# Editing a nanobody against DinB from Gemmatimonadota

The target is damage-inducible protein DinB from Gemmatimonadota, or possibly one domain of it. The site combines a helical stretch near its N-terminus with a helix and loop near its C-terminus.

Target sequence: MLPHLVRLFAHIRWADGILSDALARTPTPPAECIREYAHILGADETWLSRLTQRPPRVPVWPALALPELTSLAADVHAGFDRYLADIDERSLASDVAYVNSAGQSFRTPAGEILLHITLHAQYHRGKINLLLRQAGLQPAPTDYIAFVRGVEAAVTPPSGAR

Starting nanobody (VHH): QVQLQESGGGLVQAGGSLRLSCAASGSTFSITVVGWYRQAPGKEREQVAGIAFYGKTGYADSVKGRFTISRDNDTVYLQMNSLKPEDTAVYYCAAPTFPAFRRGEGPKYWGQGTQVTVSS

Backbone model:
């Protein structure tokens, strides 16, 4: 399980970069795109705070501009890298206690929380790409298979002319 | 950040074998691809093999069937069999940063290199 989660979090870093690059190239990115990207990162921070037993640094829907969101992305990506480096397969089955915004208490296996983070982010990236298209802008596809193909191209030495 | 260090180079007779190791340290969970590269005197550096973190591999035609790249946790290996004098080079392991990878650019993290010399 852990190797698959490491792969999914490598996709997160790649996919967030693809979207951030696309939003930065747009002179006036739609406000809804910025808000959805902020939510991805705010939710990431909230879940990371639960996994690491510390208070979150931002709310789940933070009001941040793109440069601040780029810094937040770097922080949560590094936080996930450290967390994944410090755990093993047994840790994935261990419960994490947390309280949701409605005050309800939960205990959820760390592995299910990590999986949720990957699925939740991709769901909202789909919304961003729809909003870009509706605004007449180019979508920035973040399909997992595109990431895999990019990796496959990178492992293959150039043939012939190089 | 990521640090890479090669080992296992040396002098070997043609037809012999060597196994190179590349130890990775630092934020290694973010490494998507590691490649083995070589540079012979007077030549440009070339990629000879690559491996993804999930095990997919690729080889240059000049080494296919003779070289095998593999990975065990944070260590990447290059098994070199049936070595030829043409394989004489400094061998490097290397990996891209995520921004370079997204742009399709080459590696940014390089080891110091290990010399392989194949005598006839």
């Amino acid at each position: 399980m852990l190797p698959h989660l490491v792969r999914l979090f490598a996709h997160i870093r790649w996919a967030d970069g693809i979207l951030s690059d696309a939003l930065a190239r747009t002179p006036t990115p739609p406000a809804e795109c910025i808000r959805e990207y902020a939510h991805i990162l705010g939710a990431d921070e909230t879940w990371l705070s639960r996994l690491t037993q510390r208070p979150p640094r931002v709310p789940v829907w933070p009001a941040l501009a793109l440069p601040e969101l780029t810094s937040l992305a770097a922080d949560v990506h590094a936080g996930f890298d450290r967390y994944l480096a410090d755990i093993d397969e047994r840790s994935l089955a261990s419960d994490v206690a947390y309280v949701n915004s409605a005050g309800q208490s939960f205990r959820t296996p760390a592995g299910e929380i990590l999986l949720h983070i990957t699925l939740h982010a991709q769901y909202h990236r789909g919304k961003i790409n729809l909003l870009l298209r509706q605004a007449g802008l180019q979508p920035a596809p973040t399909d997992y298979i595109a990431f895999v193909r990019g990796v496959e191209a990178a492992v293959t030495p150039p043939s012939g002319a190089r | 950040q990521v640090q890479l260090q090669e080992s296992g180079g040396g002098l070997v007779q043609a037809g012999g074998s060597l196994r190179l190791s590349c130890a990775a340290s630092g934020s290694t969970f973010s490494i998507t691809v590691v490649g083995w590269y070589r540079q012979a005197p007077g030549k440009e550096r070339e990629q000879v093999a690559g491996i993804a973190f999930y095990g997919k591999t690729g080889y240059a035609d000049s080494v296919k069937g003779r070289f095998t790249i593999s990975r065990d946790n944070d260590t990447v290996y290059l098994q070199m069999n049936s070595l030829k004098p043409e394989d004489t080079a400094v061998y490097y392991c290397a990996a891209p940063t995520f921004p370079a990878f997204r742009r399709g650019e080459g590696p940014k993290y390089w080891g110091q290199g290990t010399q392989v010399t194949v005598s006839s």

Numbering runs sequentially along each chain, without an antibody scheme. All structures and binding calls here are predicted, not measured. Each mutant is built on and compared with the best design so far, called the parent.

## G58D

Taken on its own, G58D is predicted to disfavor binding. In the binder's CDR2, Gly58 just grazes target Val155, Thr156 and Pro157. Aspartate presses against them and hydrogen bonds to Thr156. Other polar contacts form too, but binder Arg102 loses its salt bridge to target Asp21, which may outweigh the gains. The glycine stays.

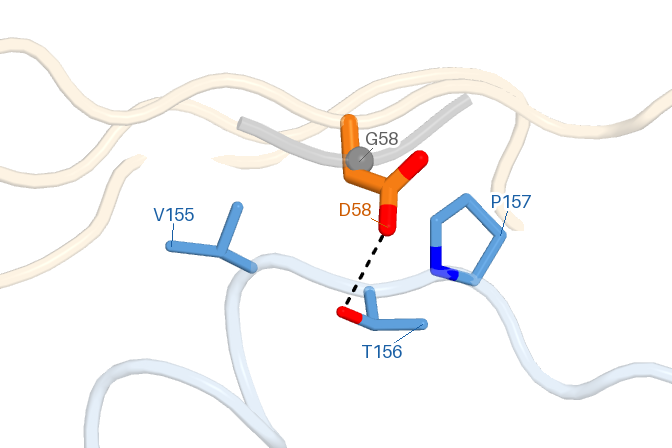
G58D beside target Val155, Thr156 and Pro157, with the old side chain gray, the new one orange and target residues blue. Here and below, any dashes link polar atoms that lie close in one sampled model; the text follows the consensus of the predictions, so the two can differ.

## F98W

Honestly, the F98W mutant looks like an improvement in the prediction. Phe98 in CDR3 rests on target Arg13, while tryptophan also reaches Ala10, Trp14 and Phe147. The larger ring probably covers this mostly nonpolar patch better. This becomes the parent.

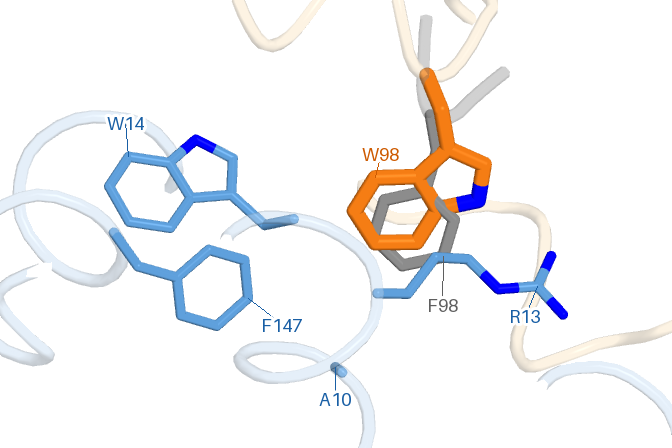
F98W with target Ala10, Arg13, Trp14 and Phe147.

## I51W

Engineered into the parent, I51W sharply loosens predicted binding, so it is discarded. Both side chains at this CDR2 position only brush target Val155, so the contacts don't explain the loss. Position 51 usually faces into a nanobody's core, where tryptophan may not fit.

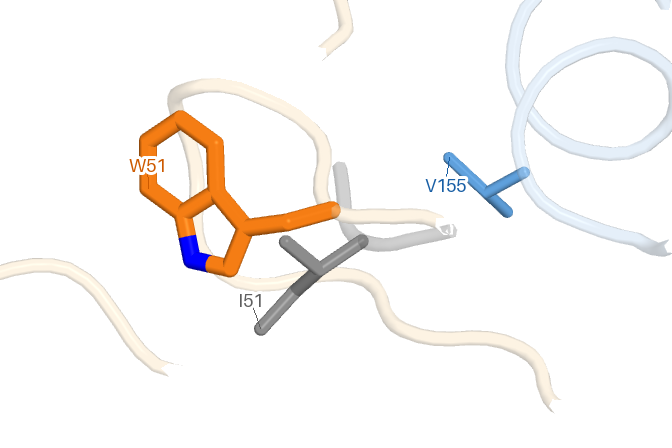
I51W near target Val155.

## P96V

The predicted affinity of the P96V mutant comes out ahead, making it the parent. Neither residue at this CDR3 position keeps contact with the target. Elsewhere, binder Gly50 gains a backbone-to-backbone hydrogen bond with target Val155, and binder Phe29's backbone bonds to target Arg13. In CDR2, Tyr54 picks up target Ala10, while Phe53 leaves target Val6 and Arg7. Removing proline's constraint may let the loops settle differently.

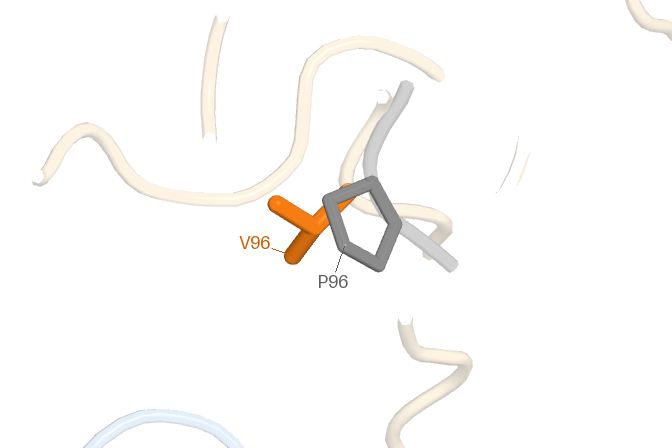
P96V, with no target residue close enough to draw.

## W98R

The W98R mutant is one to drop, with weaker predicted binding. Tryptophan lies across target Ala10, Arg13 and Trp14. Arginine instead reaches along Trp14, Gly17 and Ile18, bonding to Gly17's backbone and forming a salt bridge with Asp21. The nanobody repositions and loses the bond from its Gly50 to target Val155. Charge pairing seems a poor trade for the broad ring.

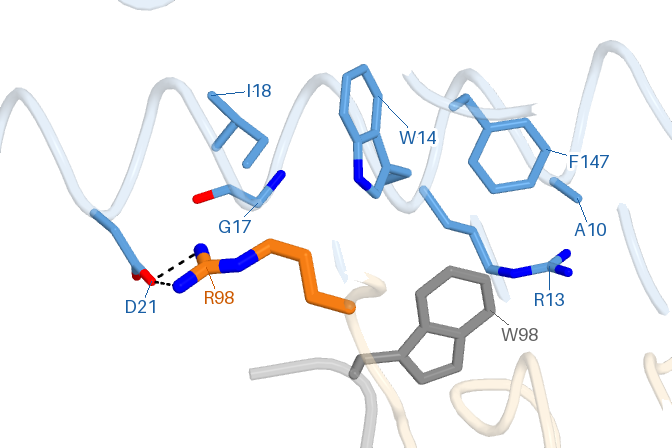
W98R with target Ala10, Arg13, Trp14, Gly17, Ile18 and Asp21.

## R102D

By itself, R102D is predicted to disfavor binding heavily, and it is set aside. Arg102 in CDR3 runs along target Trp14, Gly17 and Ile18 and pairs with Asp21. The mutant cannot be placed reliably on the target. A short, negative side chain would plausibly lose that packing and repel Asp21.

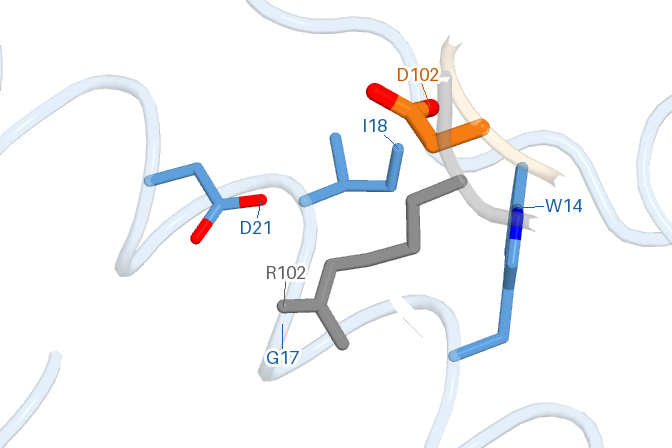
R102D laid onto the earlier design's pose, beside target Trp14, Gly17, Ile18 and Asp21.

## T32F

The T32F mutant looks like a step forward in the model and becomes the parent. Thr32 in CDR1 has no lasting target contact at this stage, whereas phenylalanine reaches target Phe147 and Val151. Binder Tyr54 gives up Phe147, but extra hydrophobic burial likely more than compensates.

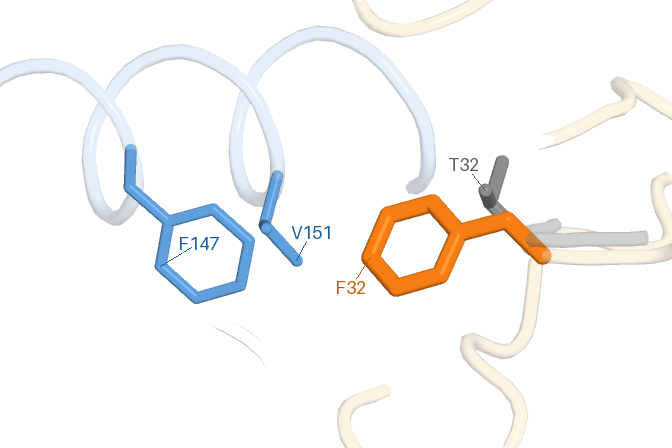
T32F against target Phe147 and Val151.

## G58S

Built into the parent, G58S loosens predicted binding and is not kept. Serine leans on target Val155 and Thr156, which glycine only skims. The hydrogen bonds from binder Gln47 and Gly50 to the backbone of target Ala154 and Val155 both disappear. Even a small side chain may disturb how this segment seats.

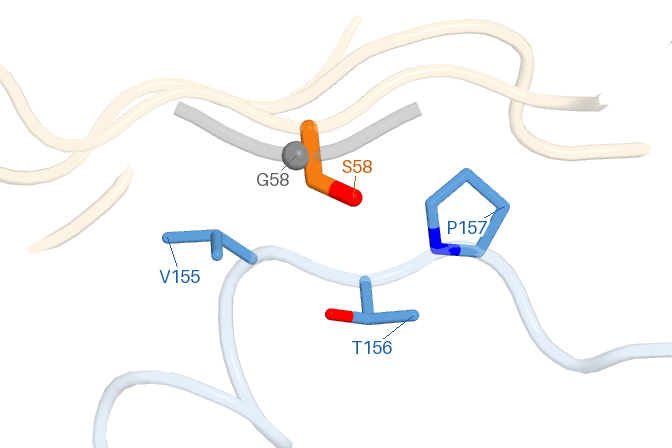
G58S beside target Val155, Thr156 and Pro157.

## G50N

The predicted affinity of G50N comes out about even, so the parent stands. Asparagine at this CDR2 position still bonds to target Val155's backbone, as glycine does, and also rests against that residue. Binder Val33 loses Val155, and framework Gln47 loses its bond to target Ala154 while gaining Pro158. These exchanges appear to cancel.

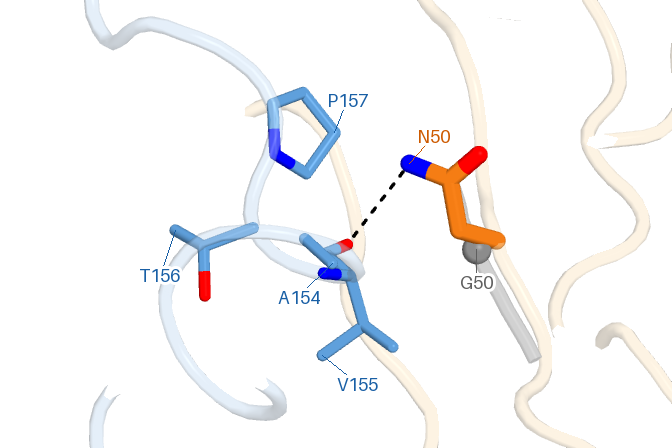
G50N with target Ala154, Val155, Thr156 and Pro157.

## S30L + F32S + K56L + R102M

This mutant is another drop, predicted to bind far worse. In the parent, Ser30 in CDR1 grazes target Arg13, and Phe32 covers target Phe147 and Val151. Lys56 in CDR2 and Arg102 form salt bridges with target Glu152 and Asp21, respectively. The mutant has no dependable placement. Removing the ring and both charges is a plausible cause, but no single edit can be blamed.

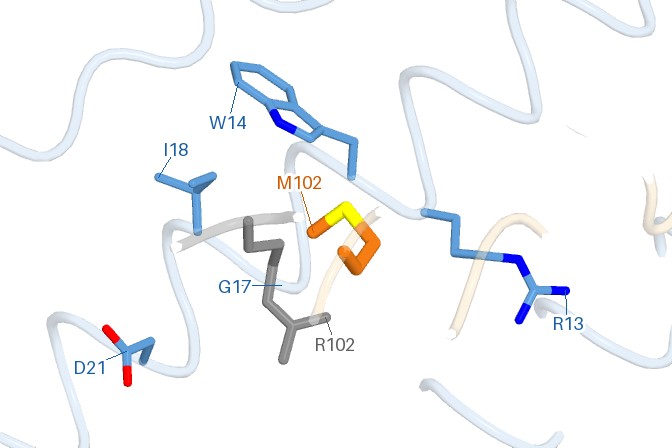
R102M, one of the combined edits, with target Arg13, Trp14, Gly17, Ile18 and Asp21.

## Y59F

Taken alone, Y59F appears binding-neutral in the prediction and is not carried forward. Either ring at this CDR2 position only skirts target Val155, Thr156 and Pro157, so the hydroxyl seems to contribute little.

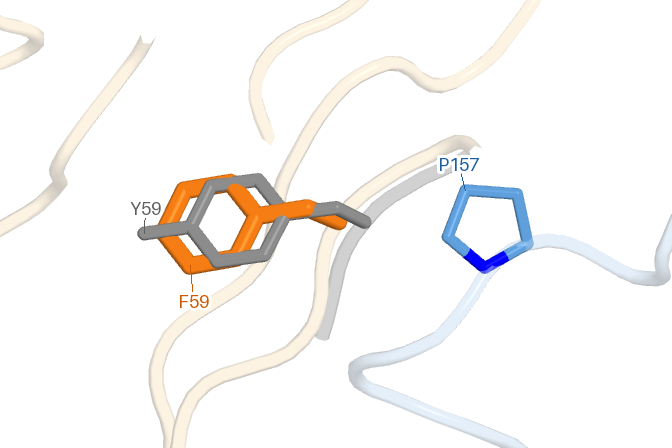
Y59F near target Pro157.

## Y59H

Honestly, the Y59H mutant looks like a wash in the model, and tyrosine stays. Histidine still brushes target Val155 and Pro157. Tolerance of a smaller, more polar ring suggests a peripheral position.

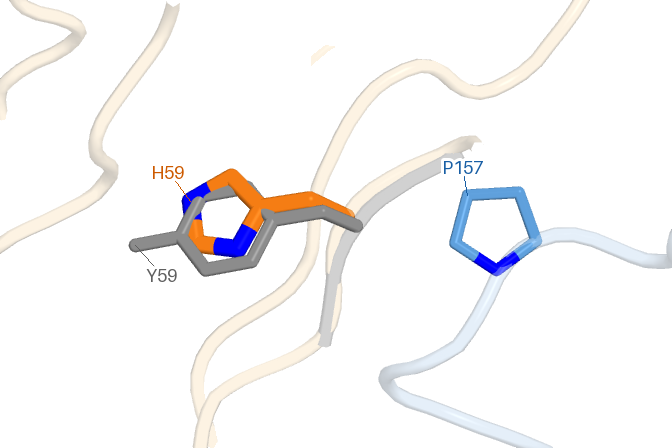
Y59H near target Pro157.

## F101R

Introduced into the parent, F101R greatly loosens predicted binding and is rejected. Phe101 in CDR3 nestles among target Trp14, Phe147, Gly150, Val151 and Ala154, spanning both helical parts of the site. Arginine abandons them for a salt bridge with target Asp21. The nanobody moves, and its Gly50 loses the bond to target Val155. This nonpolar hollow probably suits a ring far better than a charge.

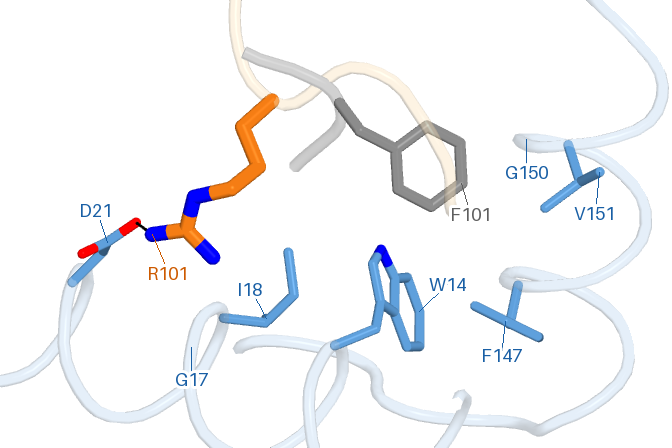
F101R with target Trp14, Asp21, Phe147, Gly150 and Val151.

## F29Y

The predicted affinity of F29Y comes out roughly level, leaving the parent unchanged. Phe29 in CDR1 touches target Arg13, Ala78 and Asp81. Tyrosine retains the backbone bond to Arg13 and adds side-chain hydrogen bonds to Arg13 and Asp81. These may merely replace bonds to water.

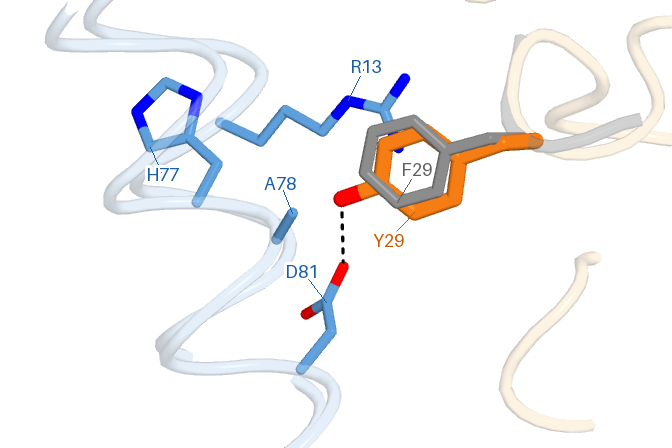
F29Y with target Arg13, His77, Ala78 and Asp81.

## V33Q

The V33Q mutant gets dropped, since it is predicted to bind worse. Val33 in CDR1 sits against target Ala154 and Val155. Glutamine trades that for a hydrogen bond to Ala154's backbone, and binder Phe32 loses target Phe147. A compact hydrophobic residue seems the better match.

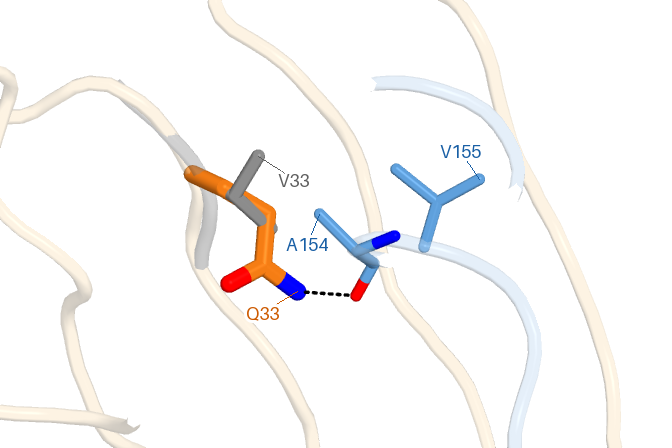
V33Q beside target Ala154 and Val155.

## G58I

On its own, G58I is predicted to disfavor binding strongly, so glycine remains. Isoleucine presses on target Val155, but the bonds from binder Gln47 and Gly50 to the target backbone vanish, as does binder Phe32's contact with target Phe147. Acidic, small polar and hydrophobic replacements all lose here, suggesting a need for glycine's size or backbone freedom.

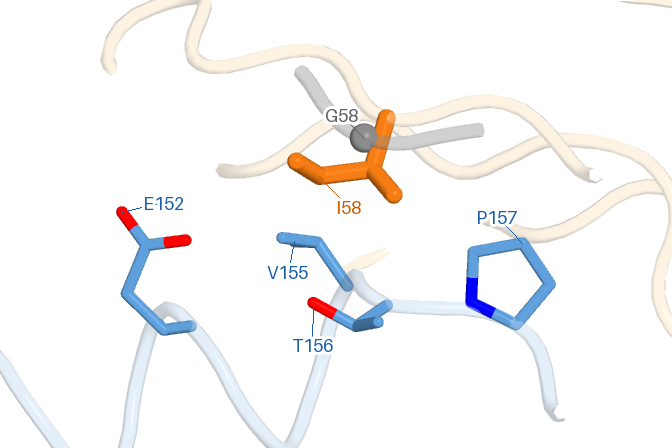
G58I with target Glu152, Val155, Thr156 and Pro157.

## F29S + F53S + P99R + E105N

This mutant looks like an improvement in the prediction, and all its edits are kept. Ser29 preserves the backbone bond to target Arg13 but sheds the ring's contacts. Ser53 gives up target Ala10, while neighboring Tyr54 regains target Phe147. CDR3 positions 99 and 105 make no sustained target contact before or after. The contacts don't readily explain the gain, and no edit can be credited individually.

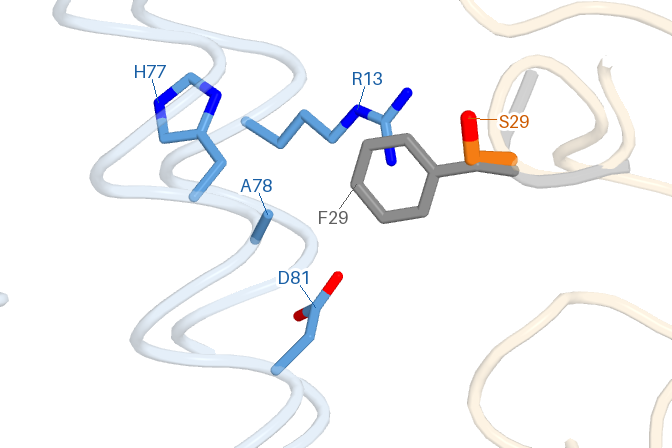
F29S, one of the combined edits, with target Arg13, His77, Ala78 and Asp81.

## What this target wants

The best design carries F29S + T32F + F53S + P96V + F98W + P99R + E105N. It is predicted to bind far better than the start, with a confidently modelled interface.

Final nanobody: QVQLQESGGGLVQAGGSLRLSCAASGSTSSIFVVGWYRQAPGKEREQVAGIASYGKTGYADSVKGRFTISRDNDTVYLQMNSLKPEDTAVYYCAAVTWRAFRRGNGPKYWGQGTQVTVSS

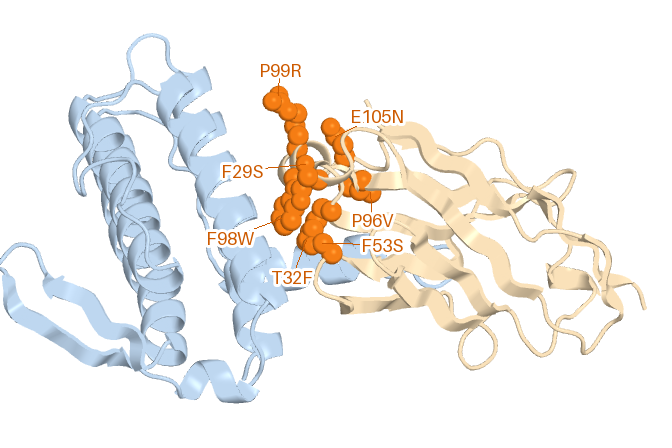
The final complex, with the target pale blue, the binder pale orange and side chains that differ from the start as orange spheres.

The predictions favor aromatic coverage of the target's helices. Binder Trp98 covers target Ala10, Arg13 and Trp14, Phe101 fills the hollow between target Trp14 and Phe147, and Phe32 meets target Phe147 and Val151. Binder Tyr54 also spans both helices, though it is never edited.

They also favor a long, positive side chain at binder position 102, facing target Asp21. Binder Lys56 pairs with target Glu152, but is never tested alone. Near target Ala154 to Pro157, the preference is for compact, nonpolar Val33 and for Gly58, with binder Gln47 and Gly50 bonding to the target backbone. Away from the contacts, valine beats proline at binder position 96, while positions 29, 50 and 59 tolerate the replacements tried.

On the binder, the predictions argue against arginine at 98 or 101, aspartate at 102, glutamine at 33, tryptophan at 51 and added bulk at 58. A new hydrogen bond or salt bridge does not pay off in these models when it costs established packing or another pairing.